Editing a minibinder against a bacterial HEPN domain-containing protein

Target, a bacterial HEPN domain-containing protein: MTNQNLIEADRWLQQARHDLEVARWNAKGKFWSDTCFMSQQASEKALKAFCYAQGERDVVGHALLALVRRCARHDASFRQLEAACKKLDKYYIISRYPNGLPGLIPAEYFDEGEANTAIQQGDSIITHVEQKLTLLRSSTEQDDETGKKGQGGEAGQESE

Starting binder: MKYDFSDKKTVEEAADRALFADGIEDEDEEEYQELIAAFAEKVDSYDEEQLREGKELIERMADSLSPQLRADLDAFIEERRRR

The two are predicted to dock like this:
């Protein structure tokens, strides 16, 4: 059960890292609005990864503020990320509103400073989730070994 | 009207008000009415696909929008659909 949760979480976190890499490449090309959009997308997937690691299912929604508050119900340290989540949600809304502007380059709405901020906020969120998943993995491996020793006769296997 | 959505600063102010307004102070009521009027004018110009996308955006971001603004935007989209 818990191992399956971490497998699902790892899939979402890998996609989050991919999205942030896309954001960084967009920034190198000076595509500031796409950088901000992809940084928000990366953060969404990272927060969902943590929710899945906690055993939640069918995690839906795109609002980072709501997702980070769900994470905070499991681990209060996620409250520290609320300001970043509000900022990235603002960037998401601006990058898509109004969605009827094909041919208008959103570079007029975003600059390098906003793009760099978005990447930094996305990276902070992903890093926070990575640290929490690492702790969860370590705890799970330790519990498995301790469980075997709790039987009182399989110390050699529990030590391995 | 105060909010010209072709202007970056105006778009940023509108997004900030949408995300960070937990209510409207008495001294801010005139600014809220200007914001709402700007959104109403924008929604009035939408075609059917833009109305659908606007509804989806509001629903996706509902927990990051003030409840008052969300309710007013939903009402604008519903009123526009009836026309």
């Amino acid at each position: 059960m818990t191992n399956q949760n971490l497998i699902e979480a790892d899939r979402w976190l890998q996609q989050a890292r991919h999205d942030l890499e896309v954001a960084r490449w967009n920034a190198k090309g000076k595509f500031w609005s796409d950088t901000c959009f992809m940084s928000q997308q990366a953060s969404e997937k990272a927060l969902k990864a943590f929710c899945y690691a906690q055993g939640e299912r069918d995690v839906v929604g795109h609002a980072l503020l709501a997702l980070v508050r769900r994470c905070a119900r499991h681990d209060a340290s996620f409250r520290q990320l609320e300001a970043a989540c509000k900022k990235l949600d603002k960037y998401y809304i601006i990058s898509r509103y109004p969605n009827g502007l094909p041919g208008l380059i959103p570079a007029e709405y975003f600059d390098e400073g906003e793009a760099n901020t978005a990447i930094q906020q996305g990276d902070s969120i992903i890093t926070h989730v990575e640290q929490k998943l690492t702790l969860l993995r370590s705890s799970t491996e330790q519990d498995d070994e301790t469980g075997k020793k709790g039987q009182g006769g399989e110390a050699g296997q529990e030590s391995e | 009207m105060k909010y010209d959505f072709s202007d970056k600063k105006t778009v940023e102010e509108a997004a900030d008000r949408a995300l960070f307004a937990d209510g409207i102070e008495d001294e801010d009521e005139e600014e809220y009415q200007e914001l709402i009027a700007a959104f109403a004018e924008k929604v009035d110009s939408y075609d059917e696909e833009q109305l659908r996308e606007g509804k989806e955006l509001i629903e996706r971001m509902a927990d990051s929008l003030s409840p008052q603004l969300r309710a007013d935007l939903d009402a604008f989209i519903e009123e526009r659909r009836r026309r």

All structures and binding outcomes below were computed, and none was checked by experiment.

Step 1. The edits A15->L + R17->K were made in helix 1 of the starting binder, which could not be placed reliably on the target, so neither old residue had assignable contacts. Predicted binding was much stronger, and this variant became the template, the design on which further edits were made. L15 lay against target I94 and L101, while K17 made no consistent contact. Leucine probably reached a hydrophobic patch that alanine was too short to cover, although the paired edits left the credit undivided.

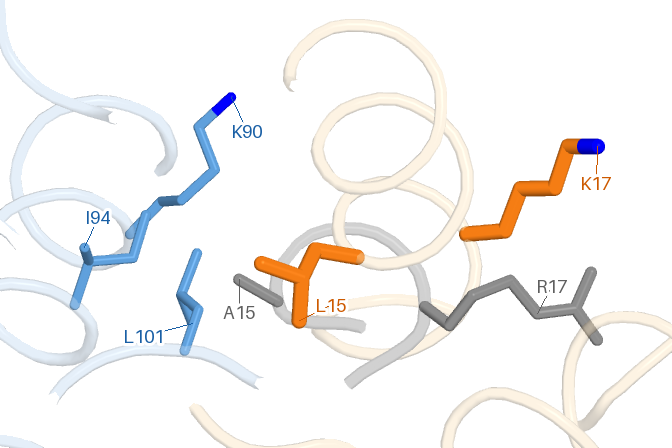
A15->L + R17->K near target K90, I94 and L101, with old side chains in gray, new ones in orange and target residues in blue. In every panel, a dashed line is a polar contact in that particular model; the text follows the consensus of the predictions, so the two can differ.

Step 2. In F5->W + K42->A, the old loop residue F5 had grazed target P102, G103 and L104. K42, in binder helix 2, had run along target N99 to P102 and hydrogen-bonded to the backbone of N99. The pair gave much weaker predicted binding, with no reliable placement on the target. Alanine cannot supply lysine's reach or its side-chain hydrogen bond, but the bulkier tryptophan may also have contributed.

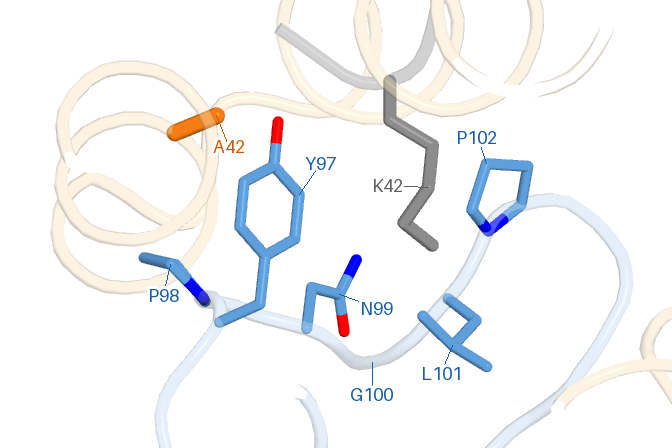
K42->A overlaid on the template's pose, beside target Y97 to P102.

Step 3. K8->R + L73->F changed binder helices 1 and 4. K8 had formed salt bridges with target D111 and E114, and had rested on target Y109 while hydrogen-bonding to its backbone. L73 had only brushed target Y97. Predicted binding came out much weaker, and the complex was too uncertain to read. Arginine kept the positive charge, so its broader tip may have fitted poorly, or the phenylalanine may have disturbed the binder's own packing.

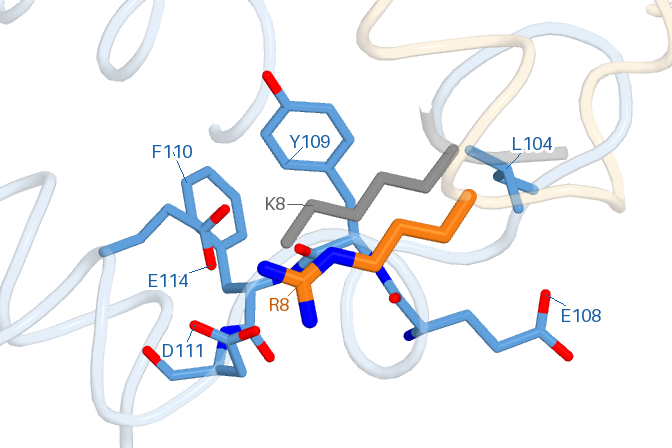
K8->R overlaid on the template's pose, near target Y109, D111 and E114.

Step 4. R60->M replaced an arginine in binder helix 3 that had leaned on target H62. This made predicted binding much weaker. M60 touched target H62 and Y92, but the binder shifted. Its L15 and D16 gained contacts with target K90, while its L15, A38 and F39 parted from target L101, P102 and Y97, respectively. The site may suit a charged tip better than a nonpolar one, and the extra local contact evidently did not offset the rearrangement.

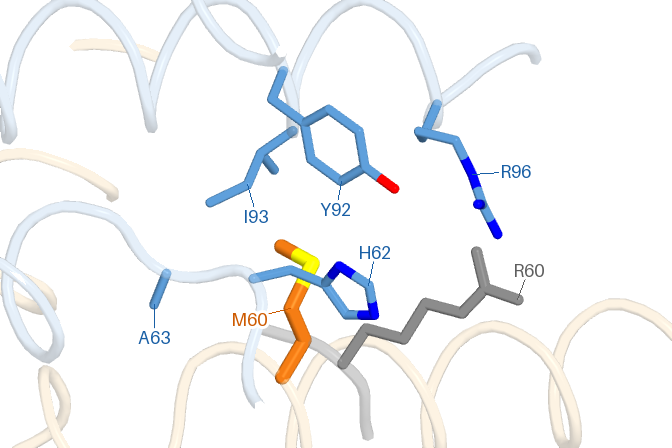
R60->M with target H62, Y92 and R96.

Step 5. F5->Q put an amide in place of the binder ring that had skimmed target P102 to L104. Binding was predicted to be much weaker than for the template. Q5 found no lasting partner on the target, and binder V11 lost its contact with target L104. A polar side chain may have been ill suited to this largely nonpolar stretch, unsettling the neighboring packing.

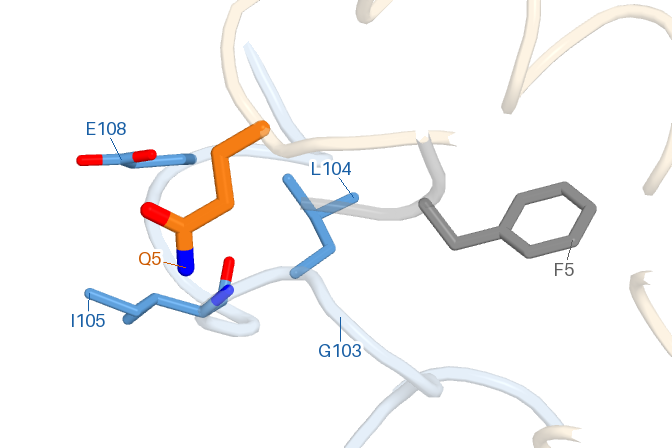
F5->Q near target G103, L104, I105 and E108, with the template overlaid on the variant's pose.

Step 6. Two binder loop residues changed in F20->Y + D63->S. F20 had contacted target K86, and D63 had contacted target A66. The result was much weaker predicted binding and no dependable model of the complex. The added hydroxyl might have been hard to accommodate, or the loss of aspartate might have altered its loop, but there were no new contacts to distinguish these ideas.

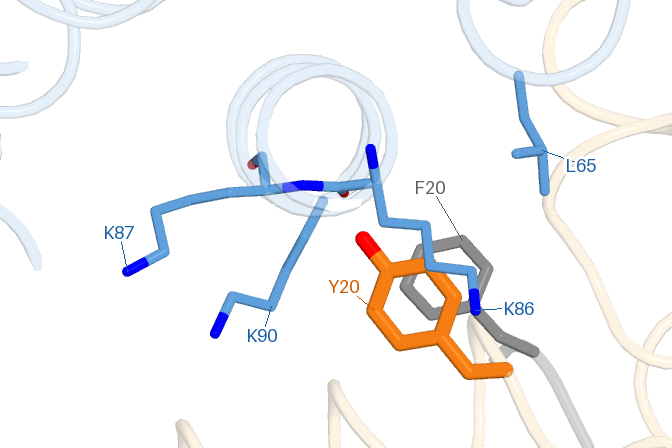
F20->Y overlaid on the template's pose, near target L65, K86, K87 and K90.

Step 7. R60->E reversed the charge of the helix 3 residue that had rested on target H62. Predicted binding was stronger, and the edit was carried into the template. E60 kept the H62 contact and added a hydrogen bond to target Y92 and a salt bridge with target R96. Elsewhere, binder F20 gained target K90 and I93, and binder S64 reached target L65. The likely reason was charge complementarity: a carboxylate could pair with R96, which arginine would tend to repel and methionine could not neutralize.

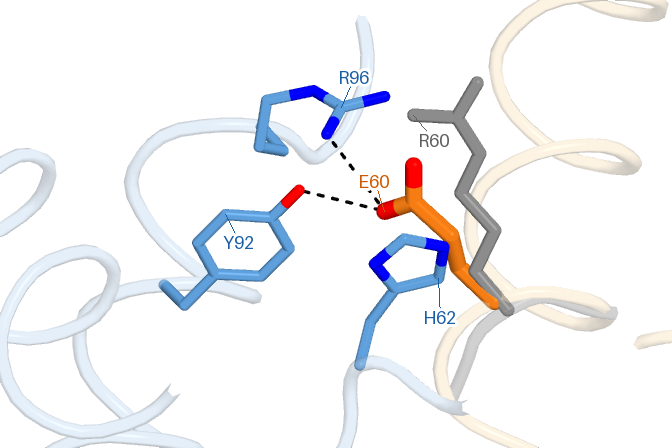
R60->E with target H62, Y92 and R96.

Step 8. S6->I altered a binder loop serine that had sat against target G103. Compared with the updated template, predicted binding was much weaker. I6 did not stay in contact with the target. Binder Q50 and S64 gained hydrogen bonds to target N99 and D89, but binder V11 left target L101, binder K42 lost its bond to the L101 backbone, and binder F20 left target I93. The branched side chain may not have fitted where serine did, nudging the rest of the interface.

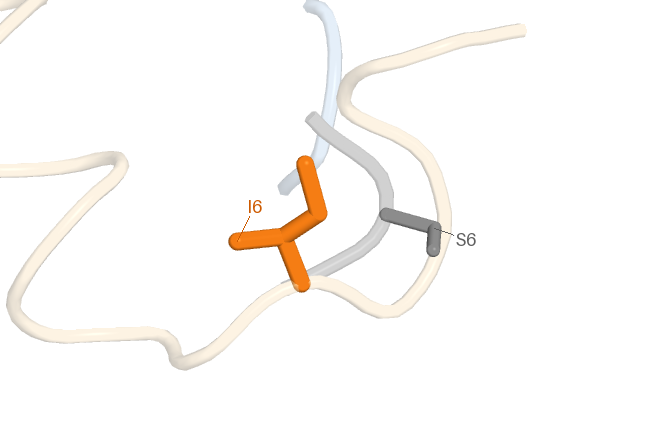
S6->I with the template overlaid on the variant's pose and no target residue near enough to draw.

Step 9. F5->M + E60->D involved the light contact of F5 with target P102 to L104 and the ties of E60 to target H62, Y92 and R96. Weaker predicted binding followed. M5 still grazed P102 and G103, while D60 kept only H62, without the hydrogen bond or salt bridge. Other losses included the salt bridge from binder K8 to target D111. Aspartate, one carbon shorter than glutamate, probably fell short of its partners, though the methionine's share was not isolated.

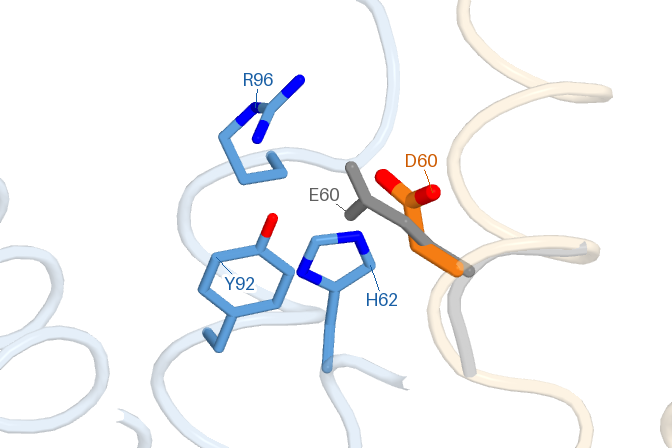
E60->D with target H62, Y92 and R96.

Step 10. The edits were F5->Y + Q50->E. F5 had lain at the edge of target P102 to L104, and Q50, in binder helix 3, had touched target P98. Together they left predicted binding much weaker, and the binder had no trustworthy position. A new hydroxyl or a new charge could each be costly beside this uncharged target loop, but neither edit could be singled out.

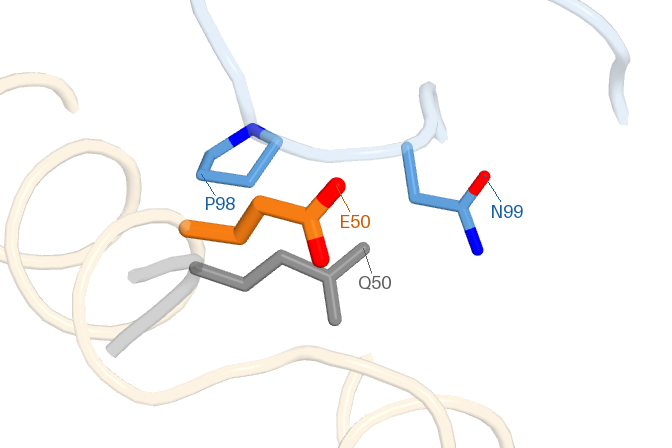
Q50->E overlaid on the template's pose, beside target P98 and N99.

Step 11. L57->W enlarged a helix 3 residue that had nestled among target Y92, I93, R96 and Y97. Predicted binding became much weaker. W57 retained only I93 and Y97, and the binder moved, losing contacts that included the salt bridge from its E12 to target K90. Binder V11 and L15 picked up target Y109 and K90. Leucine apparently already filled this hollow, leaving too little room for an indole ring.

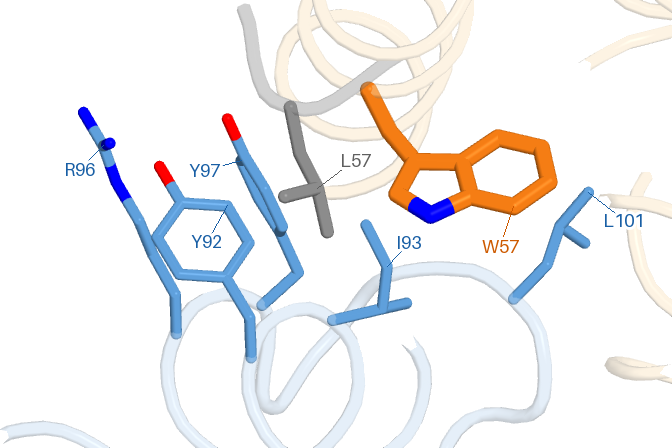
L57->W among target Y92, I93, R96 and Y97.

Step 12. S6->F placed an aromatic ring at the binder loop position that had touched target G103. The prediction was for much weaker binding, with no well-defined complex. Taken with the isoleucine result, this suggested that a close approach to the target's glycine called for a small or polar side chain.

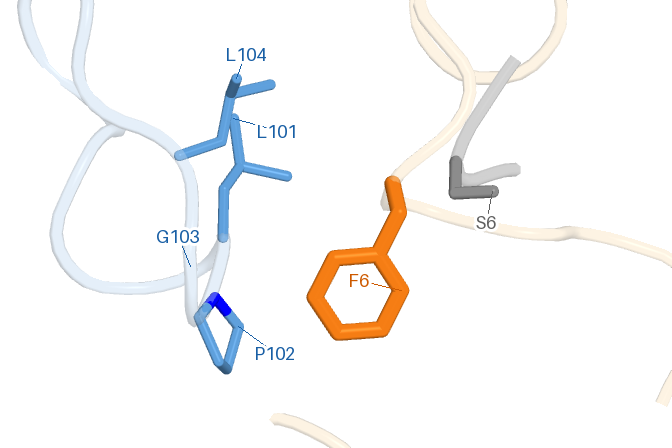
S6->F beside target L101 to L104.

Step 13. In S6->E + K42->V, the old serine had met target G103, and the lysine had lined target N99 to P102, hydrogen-bonding to the backbone at N99 and L101. Predicted binding proved much weaker. E6 had no persistent contact, and V42 touched target Y97 and P102 without those hydrogen bonds. Binder V11 and L15 both left target L101, despite gains elsewhere such as a bond from binder Q50 to target N99. Losing lysine's grip on the backbone was a plausible cause, but so was enlarging position 6.

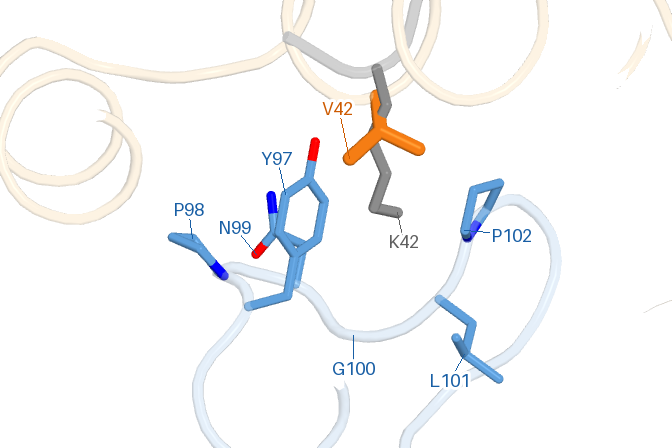
K42->V with target Y97 to P102.

Step 14. Y46->L exchanged a binder loop tyrosine that had lain against target Y97 and P98 and hydrogen-bonded to the P98 backbone. With leucine there, predicted binding was much weaker. L46 made only glancing contact with target Y97 and N99, and more distant contacts changed too, with binder L15 trading target L101 for K90. Hydrophobicity alone seemed insufficient here, and the ring, the hydroxyl or both probably mattered.

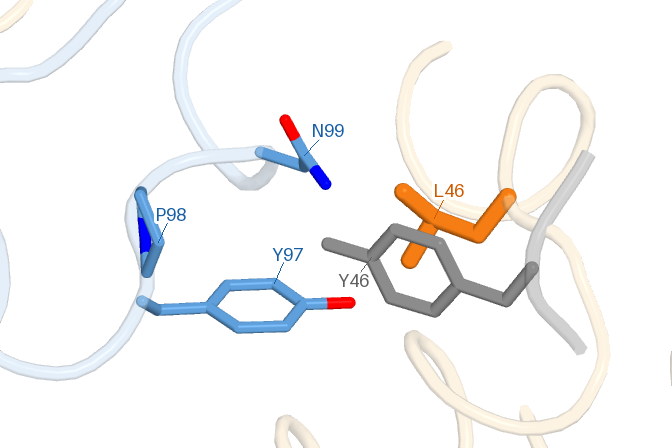
Y46->L with target Y97, P98 and N99.

Step 15. L15->Y + L65->D replaced two binder leucines. L15 had covered target I94 and L101, while L65, in a loop, had brushed target I93. Predicted binding was much weaker, and no credible arrangement of the two proteins emerged. Tyrosine may have been too large for the patch, or aspartate may have brought an unpaired charge near nonpolar surface.

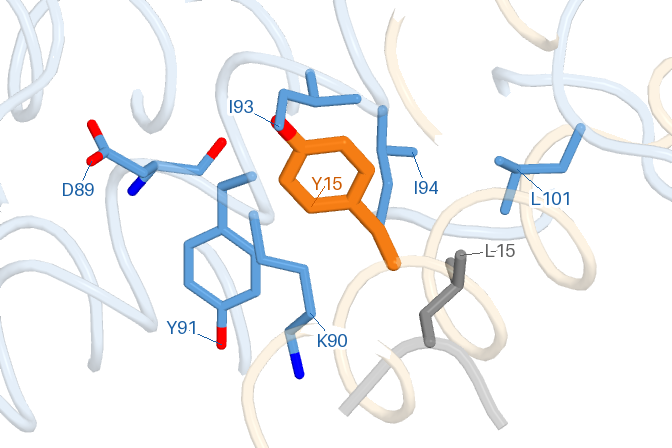
L15->Y overlaid on the template's pose, near target K90, I93, I94 and L101.

Step 16. L73->S changed the helix 4 leucine that had made marginal contact with target Y97. This single edit made predicted binding much weaker and left the binder's placement unresolved. So faint a contact did not explain the size of the effect. L73 may instead have supported the binder's fold, a role for which small, polar serine is poorly suited.

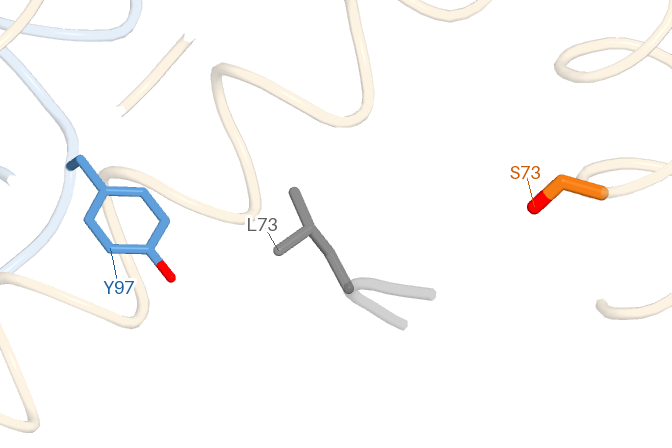
L73->S overlaid on the template's pose, near target Y97.

Step 17. A38->W was made in binder helix 2, where the alanine had sat against target P102. Much weaker binding was predicted, and the binder could no longer be positioned with any certainty. The helix probably approached the proline closely enough to admit a methyl group but not a tryptophan.

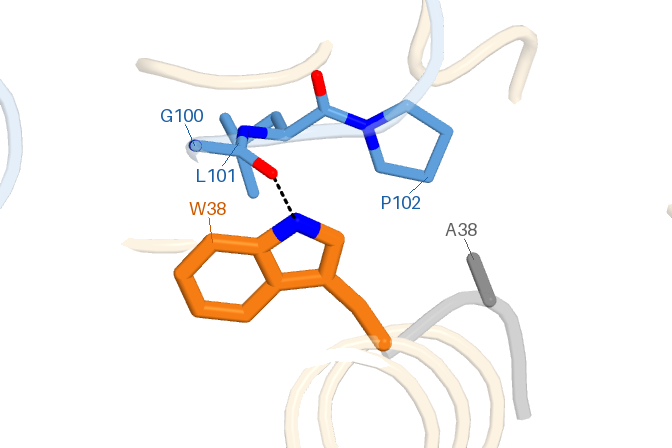
A38->W with target G100, L101 and P102.

Step 18. F5->G removed the binder side chain that had lightly met target P102 to L104. Predicted binding was weaker. G5 grazed only G103. Binder Y3, V11 and L15 gained contacts along that target loop, but binder S6 lost G103 and binder K8 lost its salt bridges to target D111 and E114. The ring may have helped position the start of the binder. Glycine cost less than glutamine had, perhaps because it let neighboring residues repack.

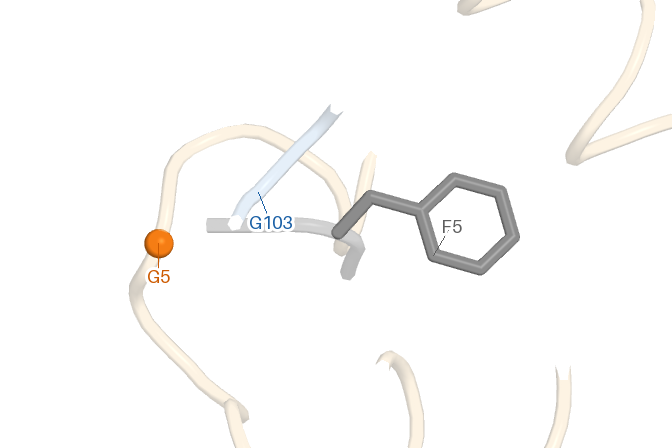
F5->G near target G103, with the template overlaid on the variant's pose.

The best design overall was the template from step 7, carrying A15->L + R17->K + R60->E. Its interface was modelled with confidence, and its predicted binding was much stronger than that of the starting binder.

Final binder: MKYDFSDKKTVEEALDKALFADGIEDEDEEEYQELIAAFAEKVDSYDEEQLREGKELIEEMADSLSPQLRADLDAFIEERRRR

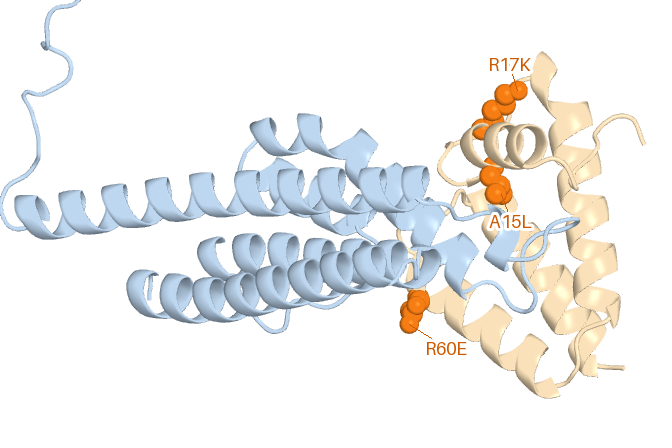
The whole final complex, with the target in pale blue, the binder in pale orange and side chains that differ from the start as orange spheres.

The predictions favored a binder that covered the target's nonpolar surface with side chains of fitting size: binder L15 on target I94 and L101, and binder L57 among target Y92, I93, R96 and Y97. Binder V11, F20, F39 and M61 extended this packing, though none was edited alone. Around it lay polar contacts that needed reach. The clearest was glutamate at binder position 60, meeting target Y92 and R96, followed by tyrosine at 46, bonded to the target P98 backbone. Lysine also appeared suitable at binder position 42, for the backbone of target N99 and L101, and at 8, for target D111 and E114, although both were changed only in paired edits.

The predictions also favored keeping binder S6 and A38 small where they faced target G103 and P102, and retaining binder F5 and L73 despite their light contacts. The changes to avoid, on this computed evidence, were added bulk at binder positions 6, 38 and 57, a nonpolar or positive side chain at 60, and shortening the side chains that hydrogen-bonded to the target.